User: My target is a head-tail adaptor protein from Rhodobacterales, and my binder is an antibody Fv.

Target sequence: MNAFATAMNMIFTDPNMAMDAIWFTGGTGPGVAIRVIRKSSDEITPFGAGRIQSETTQIDARVADMPTPASGDQIRIGQEDFILQGDPKLDRERLIWTLNTRTP

Starting binder: VH: EVQLQQSGPGLVKPSQTLSLTCAISGDSITAAYTLWNWIRQSPSRGLEWLGRTFYAEKWVNDYAVSVKSRITINPDTSKNQFSLQLNSVTPEDTAVYYCARSILGLVRGTLIFTIDVWGQGTMVTVSS VL: QAVVTQPASVSGSPGQSITISCTGTSSDFGDYTLVSWYQQHPGKAPKLIIYEDSKRASGISYRFSGSKSGNTASLTISGLQAEDEANYYCSSNDYNGSFGGGTKVTVL

The two are predicted to dock like this:
Amino acid sequence: MNAFATAMNMIFTDPNMAMDAIWFTGGTGPGVAIRVIRKSSDEITPFGAGRIQSETTQIDARVADMPTPASGDQIRIGQEDFILQGDPKLDRERLIWTLNTRTP
Amino acid sequence: EVQLQQSGPGLVKPSQTLSLTCAISGDSITAAYTLWNWIRQSPSRGLEWLGRTFYAEKWVNDYAVSVKSRITINPDTSKNQFSLQLNSVTPEDTAVYYCARSILGLVRGTLIFTIDVWGQGTMVTVSS
Amino acid sequence: QAVVTQPASVSGSPGQSITISCTGTSSDFGDYTLVSWYQQHPGKAPKLIIYEDSKRASGISYRFSGSKSGNTASLTISGLQAEDEANYYCSSNDYNGSFGGGTKVTVL
């Protein structure tokens, strides 16, 4: 595992920085347990200052957890459901998805 | 307040090893989301990142391609310090060397490495 | 290869505002990077002044502001003072990021 992936996993495995979710391909089946970060409250920086409440429609996930995300897939976080919209966006290292979502 | 204090010789002969130490006060070298870097600055190359070390269940090193065959960065948790060793130096390695702390963040799907604290700098001249 | 480019120098008179540009060499710079700015006085270490494009570091004067639009980040110094005369470096703080070549600010 390279140094970038190790740094990424420090964030996604931290119970205070990321949260448990379930990914459903096509909205059916038992789903796959994954770790996600919701945007806005999830800006991960120790600086702390300037925190801004923003839309909760963006979700970050690891490519290793979600190898084939597609528009119309569902993510459940606790009691909330999110439907993937549009094409997932990869980071430059191709290890992190940024997912735009809507409520059902 | 986090402070980084550098030490080491300022004159090194060609083909020898450049060796510097960075002492950390006000933070732990194993602090979460914290990476410990070496950076150098010269008139011809400007600011140049050399490498980093950080703790994630074990120590992880990451070195710039330009120096990876010659560089070693070692943490020392008992002294709360980390070192730079650069082997087989030439006059082109003459620079001011900085240690620096960077903070790991994830902002809008982008993993970022923000340098927020710098050591005082050590001028190292490589000359016969 | 520099990921970002900066002008070599910028000058202004006391009390004026100046802007330093930092332009990404790749077309997707604005989508995938966050920029930090560093101030360096002669003989001193660099000091973080702006991070995440526009956030001021602790203890940094309100006269310093940062922004990013498209492929260009900008540092603006308002109310220019003699003490602002220094070199200013931008950095793309992603994993593969690097420093710009620096901009010398001269106060006339």
């Amino acid at each position: 595992m390279n140094a970038f992936a190790t740094a990424m996993n420090m964030i996604f495995t931290d119970p205070n920085m990321a949260m448990d979710a379930i990914w459903f391909t096509g909205g059916t089946g038992p789903g796959v347990a994954i770790r996600v970060i919701r945007k806005s409250s999830d800006e991960i920086t120790p600086f702390g200052a300037g925190r801004i409440q923003s839309e909760t429609t963006q979700i970050d996930a690891r490519v290793a957890d979600m190898p084939t995300p597609a528009s119309g897939d569902q993510i459940r976080i606790g009691q909330e459901d999110f439907i993937l919209q549009g094409d997932p966006k990869l980071d430059r290292e191709r290890l992190i998805w940024t997912l735009n979502t809507r409520t059902p | 307040e986090v402070q980084l204090q550098q030490s080491g010789p300022g004159l090194v002969k060609p083909s020898q090893t450049l060796s510097l130490t960075c002492a950390i006060s006000g933070d732990s070298i194993t602090a979460a989301y914290t990476l410990w870097n070496w950076i150098r600055q010269s008139p011809s190359r400007g600011l140049e990142w050399l490498g980093r070390t950080f703790y994630a269940e074990k120590w992880v090193n990451d070195y710039a391609v330009s120096v990876k065959s010659r560089i070693t960065i070692n943490p020392d948790t008992s002294k709360n310090q980390f070192s730079l060793q650069l082997n087989s130096v030439t006059p082109e390695d003459t620079a001011v060397y900085y240690c620096a702390r960077s903070i790991l963040g994830l902002v809008r799907g982008t993993l970022i490495f923000t340098i927020d604290v710098w050591g005082q700098g050590t001028m190292v001249t490589v000359s016969s | 290869q520099a990921v970002v480019t900066q002008p070599a120098s910028v000058s202004g008179s006391p009390g004026q505002s100046i802007t330093i540009s930092c332009t990404g060499t790749s077309s997707d710079f604005g989508d995938y990077t966050l920029v930090s700015w560093y101030q360096q006085h002669p003989g001193k270490a660099p000091k973080l002044i702006i991070y995440e494009d526009s956030k001021r570091a602790s203890g940094i004067s309100y006269r310093f502001s940062g922004s990013k639009s498209g492929n260009t980040a900008s540092l603006t110094i308002s109310g220019l003072q003699a003490e602002d005369e220094a070199n200013y470096y931008c950095s793309s703080n992603d994993y593969n990021g690097s420093f710009g070549g620096g901009t010398k600010v001269t106060v006339l």

Where does the antibody sit?

Model: Mainly on a largely hydrophobic target helix, from Ala3 to Phe12. The heavy chain also reaches target Asp14 and Asp60, while the light chain meets the target loop from Lys89 to Glu93. Numbering is sequential along each chain, not by an antibody scheme. Every structure and outcome here is computed, and none is measured.

User: Heavy Ala32, in CDR-H1, has no lasting contact with the target. Would predicted binding be better or worse after A32K?

Model: Better. Lysine forms a salt bridge with target Asp14, which likely explains the gain, since alanine has neither the reach nor the charge. This design becomes the parent, the one that substitutions are made in and compared with.

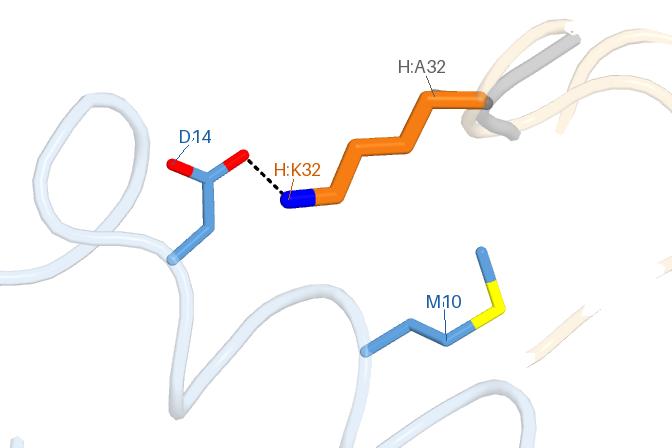
Heavy A32K with target Met10 and Asp14, showing the old side chain in gray, the new in orange and target residues in blue. Dashes in these pictures mark polar contacts in a single prediction; the text follows the consensus of the predictions, so the two can differ.

User: Light Asp28, in CDR-L1, pairs with target Arg92. True or false: the D28E design and the parent should bind about equally?

Model: True, as predicted. Glutamate makes the same salt bridge, so either acid seems to serve. The parent keeps aspartate.

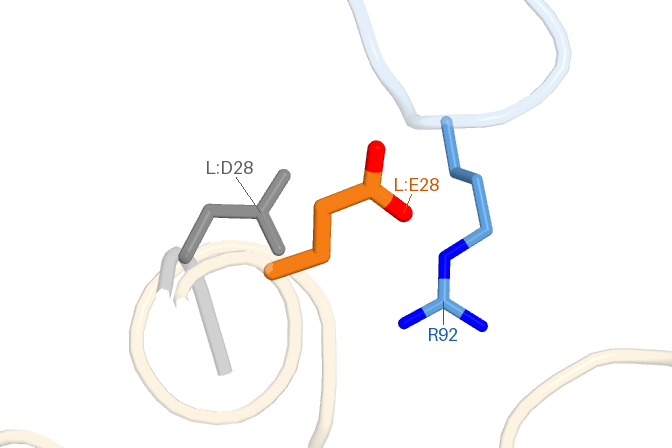
Light D28E with target Arg92.

User: Heavy Leu104, in CDR-H3, rests against target Ala7 and Ile11. Before I order L104A, is it expected to hurt binding?

Model: Yes, predicted binding suffers badly. Alanine only grazes target Ile11, and target Met10 loses both its backbone hydrogen bond with heavy Tyr33 and its packing with heavy Phe54. Leucine probably fills space against the helix and helps seat these neighbours, and it stays.

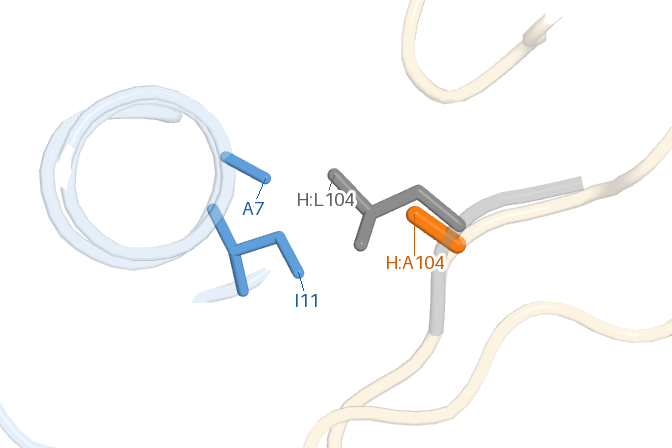
Heavy L104A with target Ala7 and Ile11.

User: Light Asp31, in CDR-L1, hydrogen-bonds through its backbone to target Lys89. Is D31E a predicted gain, loss or neutral?

Model: Neutral. Glutamate holds no consistent contact, and light Tyr32 slips off target Asp91 and Arg92, which suggests these contacts add little here. The parent is unchanged.

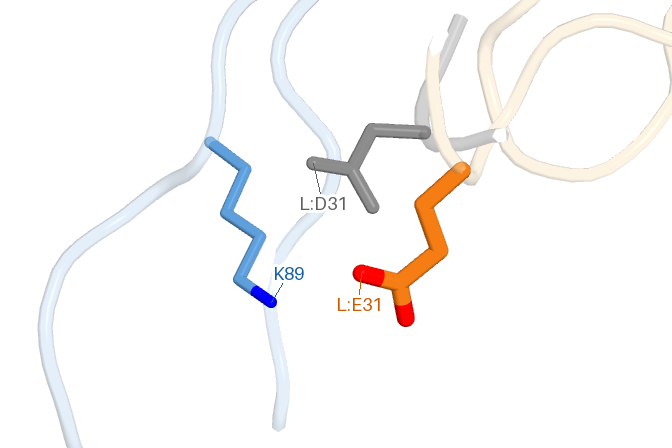
Light D31E with target Lys89.

User: In CDR-H3, heavy Leu106 touches target Ile11, Phe12 and Asp60; heavy Arg108 skims target Gln58, Asp60 and Thr98; and heavy Leu111 covers target Phe4, Ala7 and Met8. Which way does predicted binding move with L106M, R108Q and L111I together?

Model: It stays about flat. Methionine adds target Ile37 and Ile96, glutamine remains peripheral, and isoleucine trades target Ala7 for Ile96. Both packing positions remain hydrophobic, which may be why little changes. None is kept.

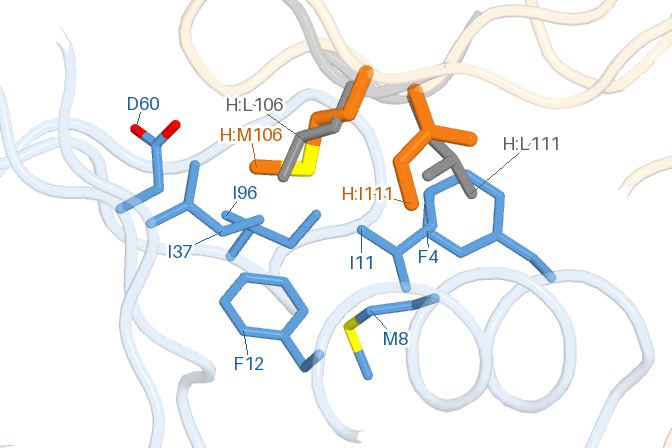
Heavy L106M and L111I with target Phe4, Met8, Ile11, Phe12, Ile37, Asp60 and Ile96.

User: Heavy Tyr33, in CDR-H1, lies against target Met10, Ile11, Asp14 and Met17, hydrogen-bonding to Asp14 and the Met10 backbone. Light Tyr95, in CDR-L3, covers target Ala3 and Phe4. Is binding expected to be better or worse with heavy Y33W, heavy R108S and light Y95F?

Model: Better. Tryptophan keeps the packing without the hydrogen bonds, phenylalanine keeps its two partners, and heavy Ser108 gains a backbone hydrogen bond to target Thr98. That bond may help, but this design cannot separate the three substitutions. All enter the new parent.

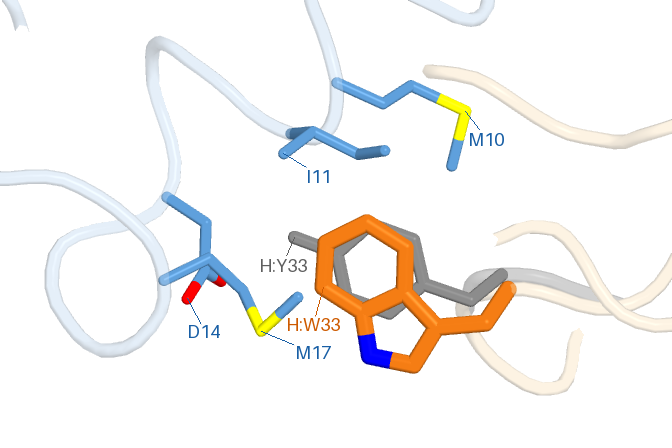
Heavy Y33W with target Met10, Ile11, Asp14 and Met17.

User: Light Tyr32, in CDR-L1, leans on target Asp91 and Arg92. True or false: light Y32D, with the heavy reversions W33Y and S108R, should bind about like the parent?

Model: False; it is predicted to bind worse. Heavy Tyr33 regains its hydrogen bonds, but heavy Arg108 lacks the one to target Thr98. Light Asp32 merely brushes target Lys89, which loses its bond with light Asp31. Either chain could be responsible, and the parent stands.

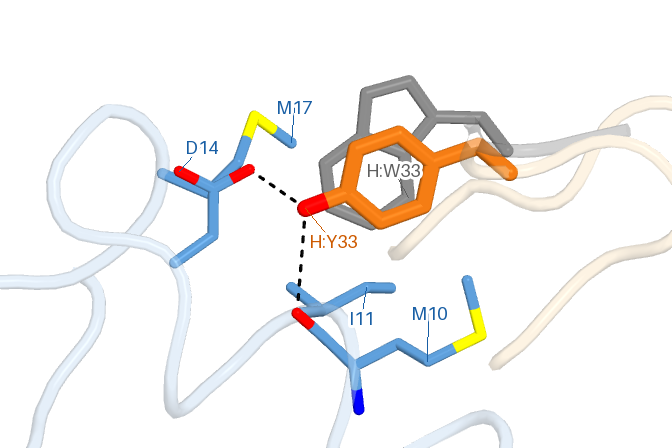
Heavy W33Y with target Met10, Ile11, Asp14 and Met17.

User: Heavy Lys32 and light Asp28 form salt bridges to target Asp14 and Arg92, and heavy Trp33 covers the end of the helix. Before I order heavy K32L and W33V with light D28A, should I expect harm?

Model: Yes, modelled binding weakens. Both bridges disappear, and valine packs only against target Asp14. Nearby contacts shift too, with heavy Leu106 moving from target Ile11 to Ile37. Lost charge pairing and lost bulk are both plausible causes. None is carried forward.

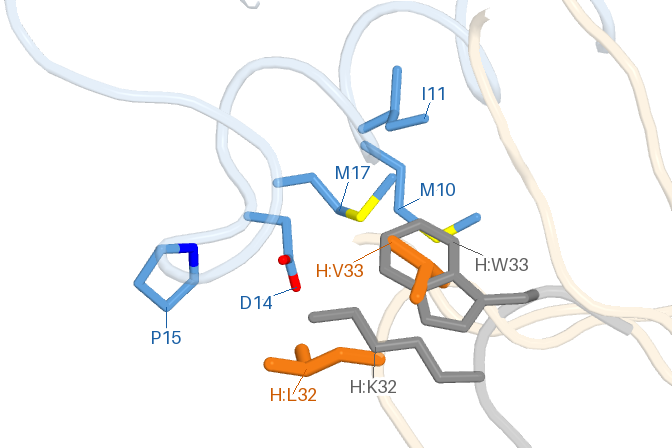
Heavy W33V and K32L with target Met10, Ile11, Asp14, Pro15 and Met17.

User: Heavy Leu106 sits against target Ile11, Phe12 and Asp60. Label L106D a predicted gain, loss or neutral.

Model: A large loss. Aspartate touches target Ile11 and Ile37 but leaves Phe12, and it lies close to target Asp60. Shedding water among hydrophobic residues, beside a like charge, is probably costly. The parent keeps leucine.

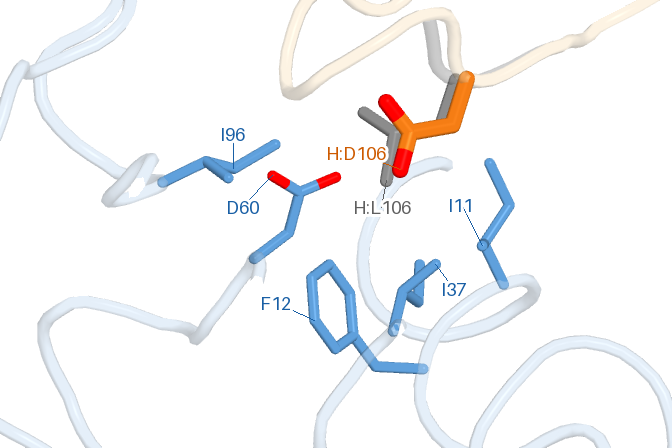
Heavy L106D with target Ile11, Phe12, Ile37, Asp60 and Ile96.

User: Light Y32Q removes the ring that meets target Asp91 and Arg92. Where does computed binding go?

Model: Essentially nowhere. Glutamine keeps both contacts and hydrogen-bonds to the backbone of target Leu90 and Arg92, while light Asp94 gains a salt bridge to that arginine. Polar contacts may compensate for the ring. The parent is unchanged.

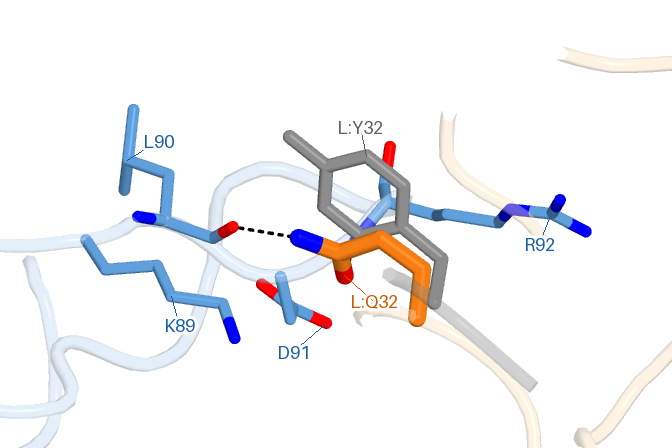
Light Y32Q with target Lys89, Leu90, Asp91 and Arg92.

User: Heavy Leu106 and Leu111 cover the helix, and light Tyr32 meets the target loop. Would predicted binding be better or worse with heavy L106D, heavy L111K and light Y32D?

Model: Worse, and the antibody sits differently. In that pose, heavy Asp106 pairs with target Lys39, heavy Lys111 with target Asp60, and light Asp32 with target Arg92. Each new heavy-chain charge also has a like charge nearby. The bridges apparently cannot replace the hydrophobic packing, though the changed pose blurs the cause. The parent stays.

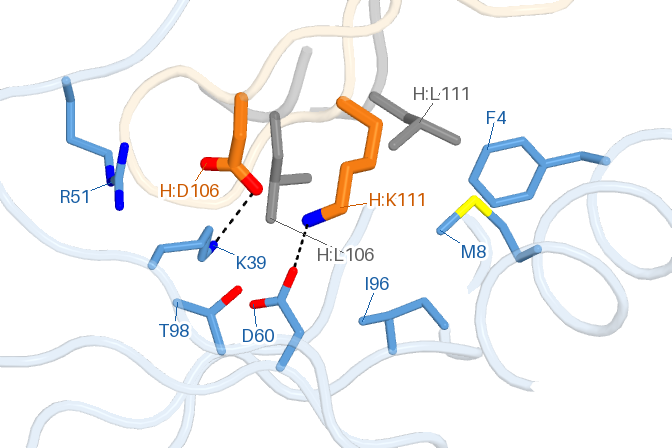
Heavy L106D and L111K, with the old binder laid onto the new pose, near target Phe4, Met8, Lys39 and Asp60.

User: Heavy Tyr55, in CDR-H2, only just reaches target Met10. True or false: the Y55L design should bind about as well as the parent?

Model: True, the predictions are similar. Leucine has the same marginal contact, so this side chain probably contributes little. It is not adopted.

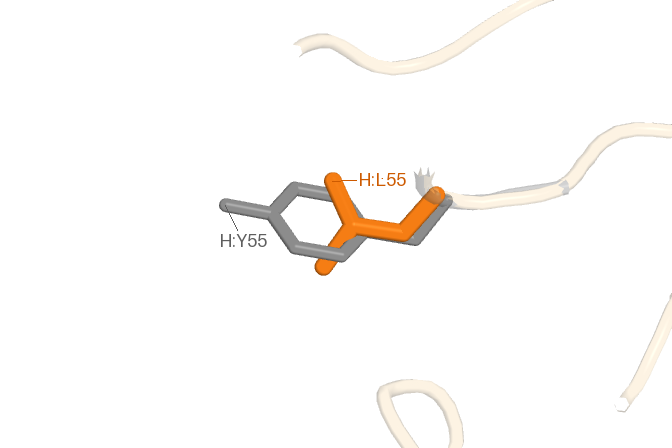
Heavy Y55L, with no target residue close enough to draw.

User: Heavy Trp33, Leu106 and Leu111 all lie along the helix. Before I order W33Y, L106E and L111F together, do they hurt predicted binding?

Model: Yes, severely. Tyrosine keeps the packing and hydrogen-bonds to target Asp14, and phenylalanine adds target Ile11 and Ile96. Glutamate abandons target Ile11 and Phe12 for Ile37, pairing with target Lys39 but sitting near Asp60. Given L106D, the acid is the likeliest cause, although it is not isolated here. The design is set aside.

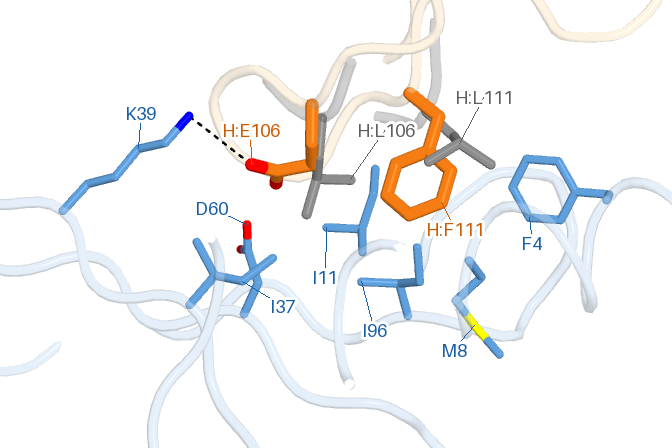
Heavy L111F and L106E with target Phe4, Met8, Ile11, Ile37, Lys39, Asp60 and Ile96.

User: Heavy L106R replaces the leucine beside target Ile11, Phe12 and Asp60. Is that a predicted gain, loss or neutral?

Model: A loss. Arginine forms a salt bridge with target Asp60 and touches Ile11 and Ile37, but loses Phe12. Hydrogen bonds to target Thr98 and Lys89 also go, though the light chain gains others at the loop. This spot seems to disfavor either charge, and the parent stands.

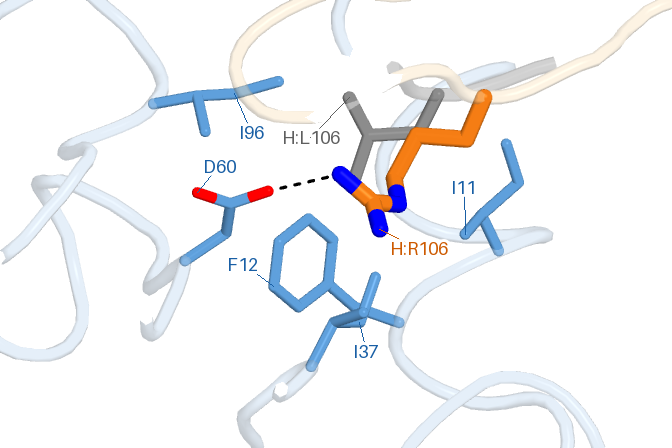
Heavy L106R with target Ile11, Phe12, Ile37, Asp60 and Ile96.

User: Starting from that same leucine and its three contacts, which direction does predicted binding move with heavy L106I?

Model: Upward. Isoleucine keeps target Ile11 and Phe12 and exchanges Asp60 for Ile37. Heavy Leu111 also gains target Ile11, and light Tyr32 gains target Lys89. Every other replacement here reaches target Ile37 too, so the benefit more likely comes from how this branched, nonpolar shape fits the whole patch. This becomes the parent.

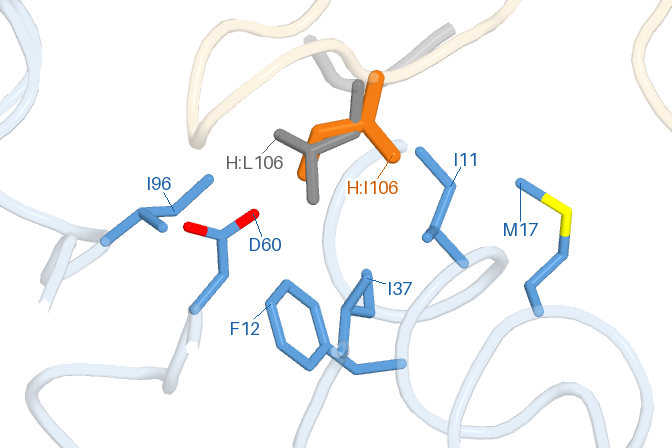
Heavy L106I with target Ile11, Phe12, Met17, Ile37, Asp60 and Ile96.

User: Heavy Trp33 covers target Met10, Ile11, Asp14 and Met17. Would modelled binding be better or worse after W33Y alone?

Model: Neither; it should be similar. Tyrosine covers the same residues and restores the hydrogen bonds to target Asp14 and the Met10 backbone. Either ring seems adequate, hinting that the earlier gain with tryptophan owes more to the accompanying substitutions. Tryptophan stays.

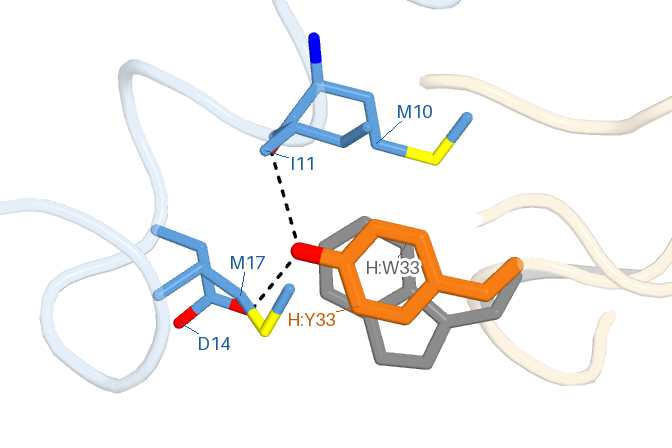
Heavy W33Y with target Met10, Ile11, Asp14 and Met17.

User: Light Asp31 has its backbone hydrogen bond to target Lys89. True or false: the D31H design and the parent should bind about equally?

Model: True, by prediction. The bond survives with histidine, plausibly because it does not involve the side chain. The parent is unchanged.

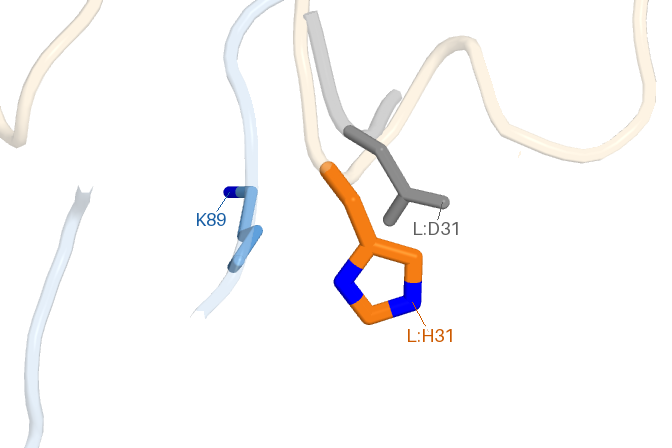
Light D31H with target Lys89.

User: Which design is best overall?

Model: The one carrying heavy A32K, Y33W, L106I and R108S with light Y95F. It is predicted to bind far better than the start, and its interface is modelled with confidence.

Its sequence: VH: EVQLQQSGPGLVKPSQTLSLTCAISGDSITAKWTLWNWIRQSPSRGLEWLGRTFYAEKWVNDYAVSVKSRITINPDTSKNQFSLQLNSVTPEDTAVYYCARSILGIVSGTLIFTIDVWGQGTMVTVSS VL: QAVVTQPASVSGSPGQSITISCTGTSSDFGDYTLVSWYQQHPGKAPKLIIYEDSKRASGISYRFSGSKSGNTASLTISGLQAEDEANYYCSSNDFNGSFGGGTKVTVL

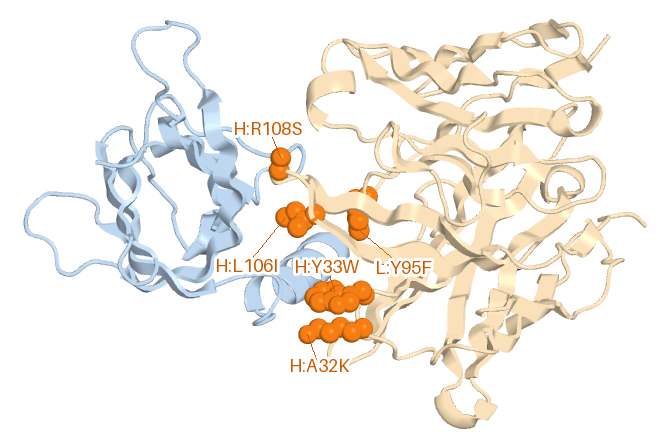
The final complex, with the target pale blue, the binder pale orange and side chains that differ from the start as orange spheres.

User: What does this target want from a binder?

Model: The predictions favor hydrophobic CDR-H3 side chains against the helix: leucine at heavy 104 on target Ala7 and Ile11, and isoleucine at heavy 106 among target Ile11, Phe12 and Ile37. Heavy Leu111 and light Phe95 extend that cover to target Phe4, though neither position is varied alone. At heavy 33, tryptophan and tyrosine both serve.

Around this core, the predictions favor lysine at heavy 32 facing target Asp14, and accept either acid at light 28 facing target Arg92. Serine at heavy 108, which bonds to target Gln58 and Thr98 in the best design, may help. Heavy 55 and light 31 tolerate the substitutions tried, and light 32 accepts glutamine, while aspartate there appears only in combinations that fare worse.

Above all, the predictions argue against shrinking heavy 104 to alanine or putting a charge at heavy 106, even one that makes a salt bridge. They also disfavor removing the two flanking salt bridges together with the ring at heavy 33.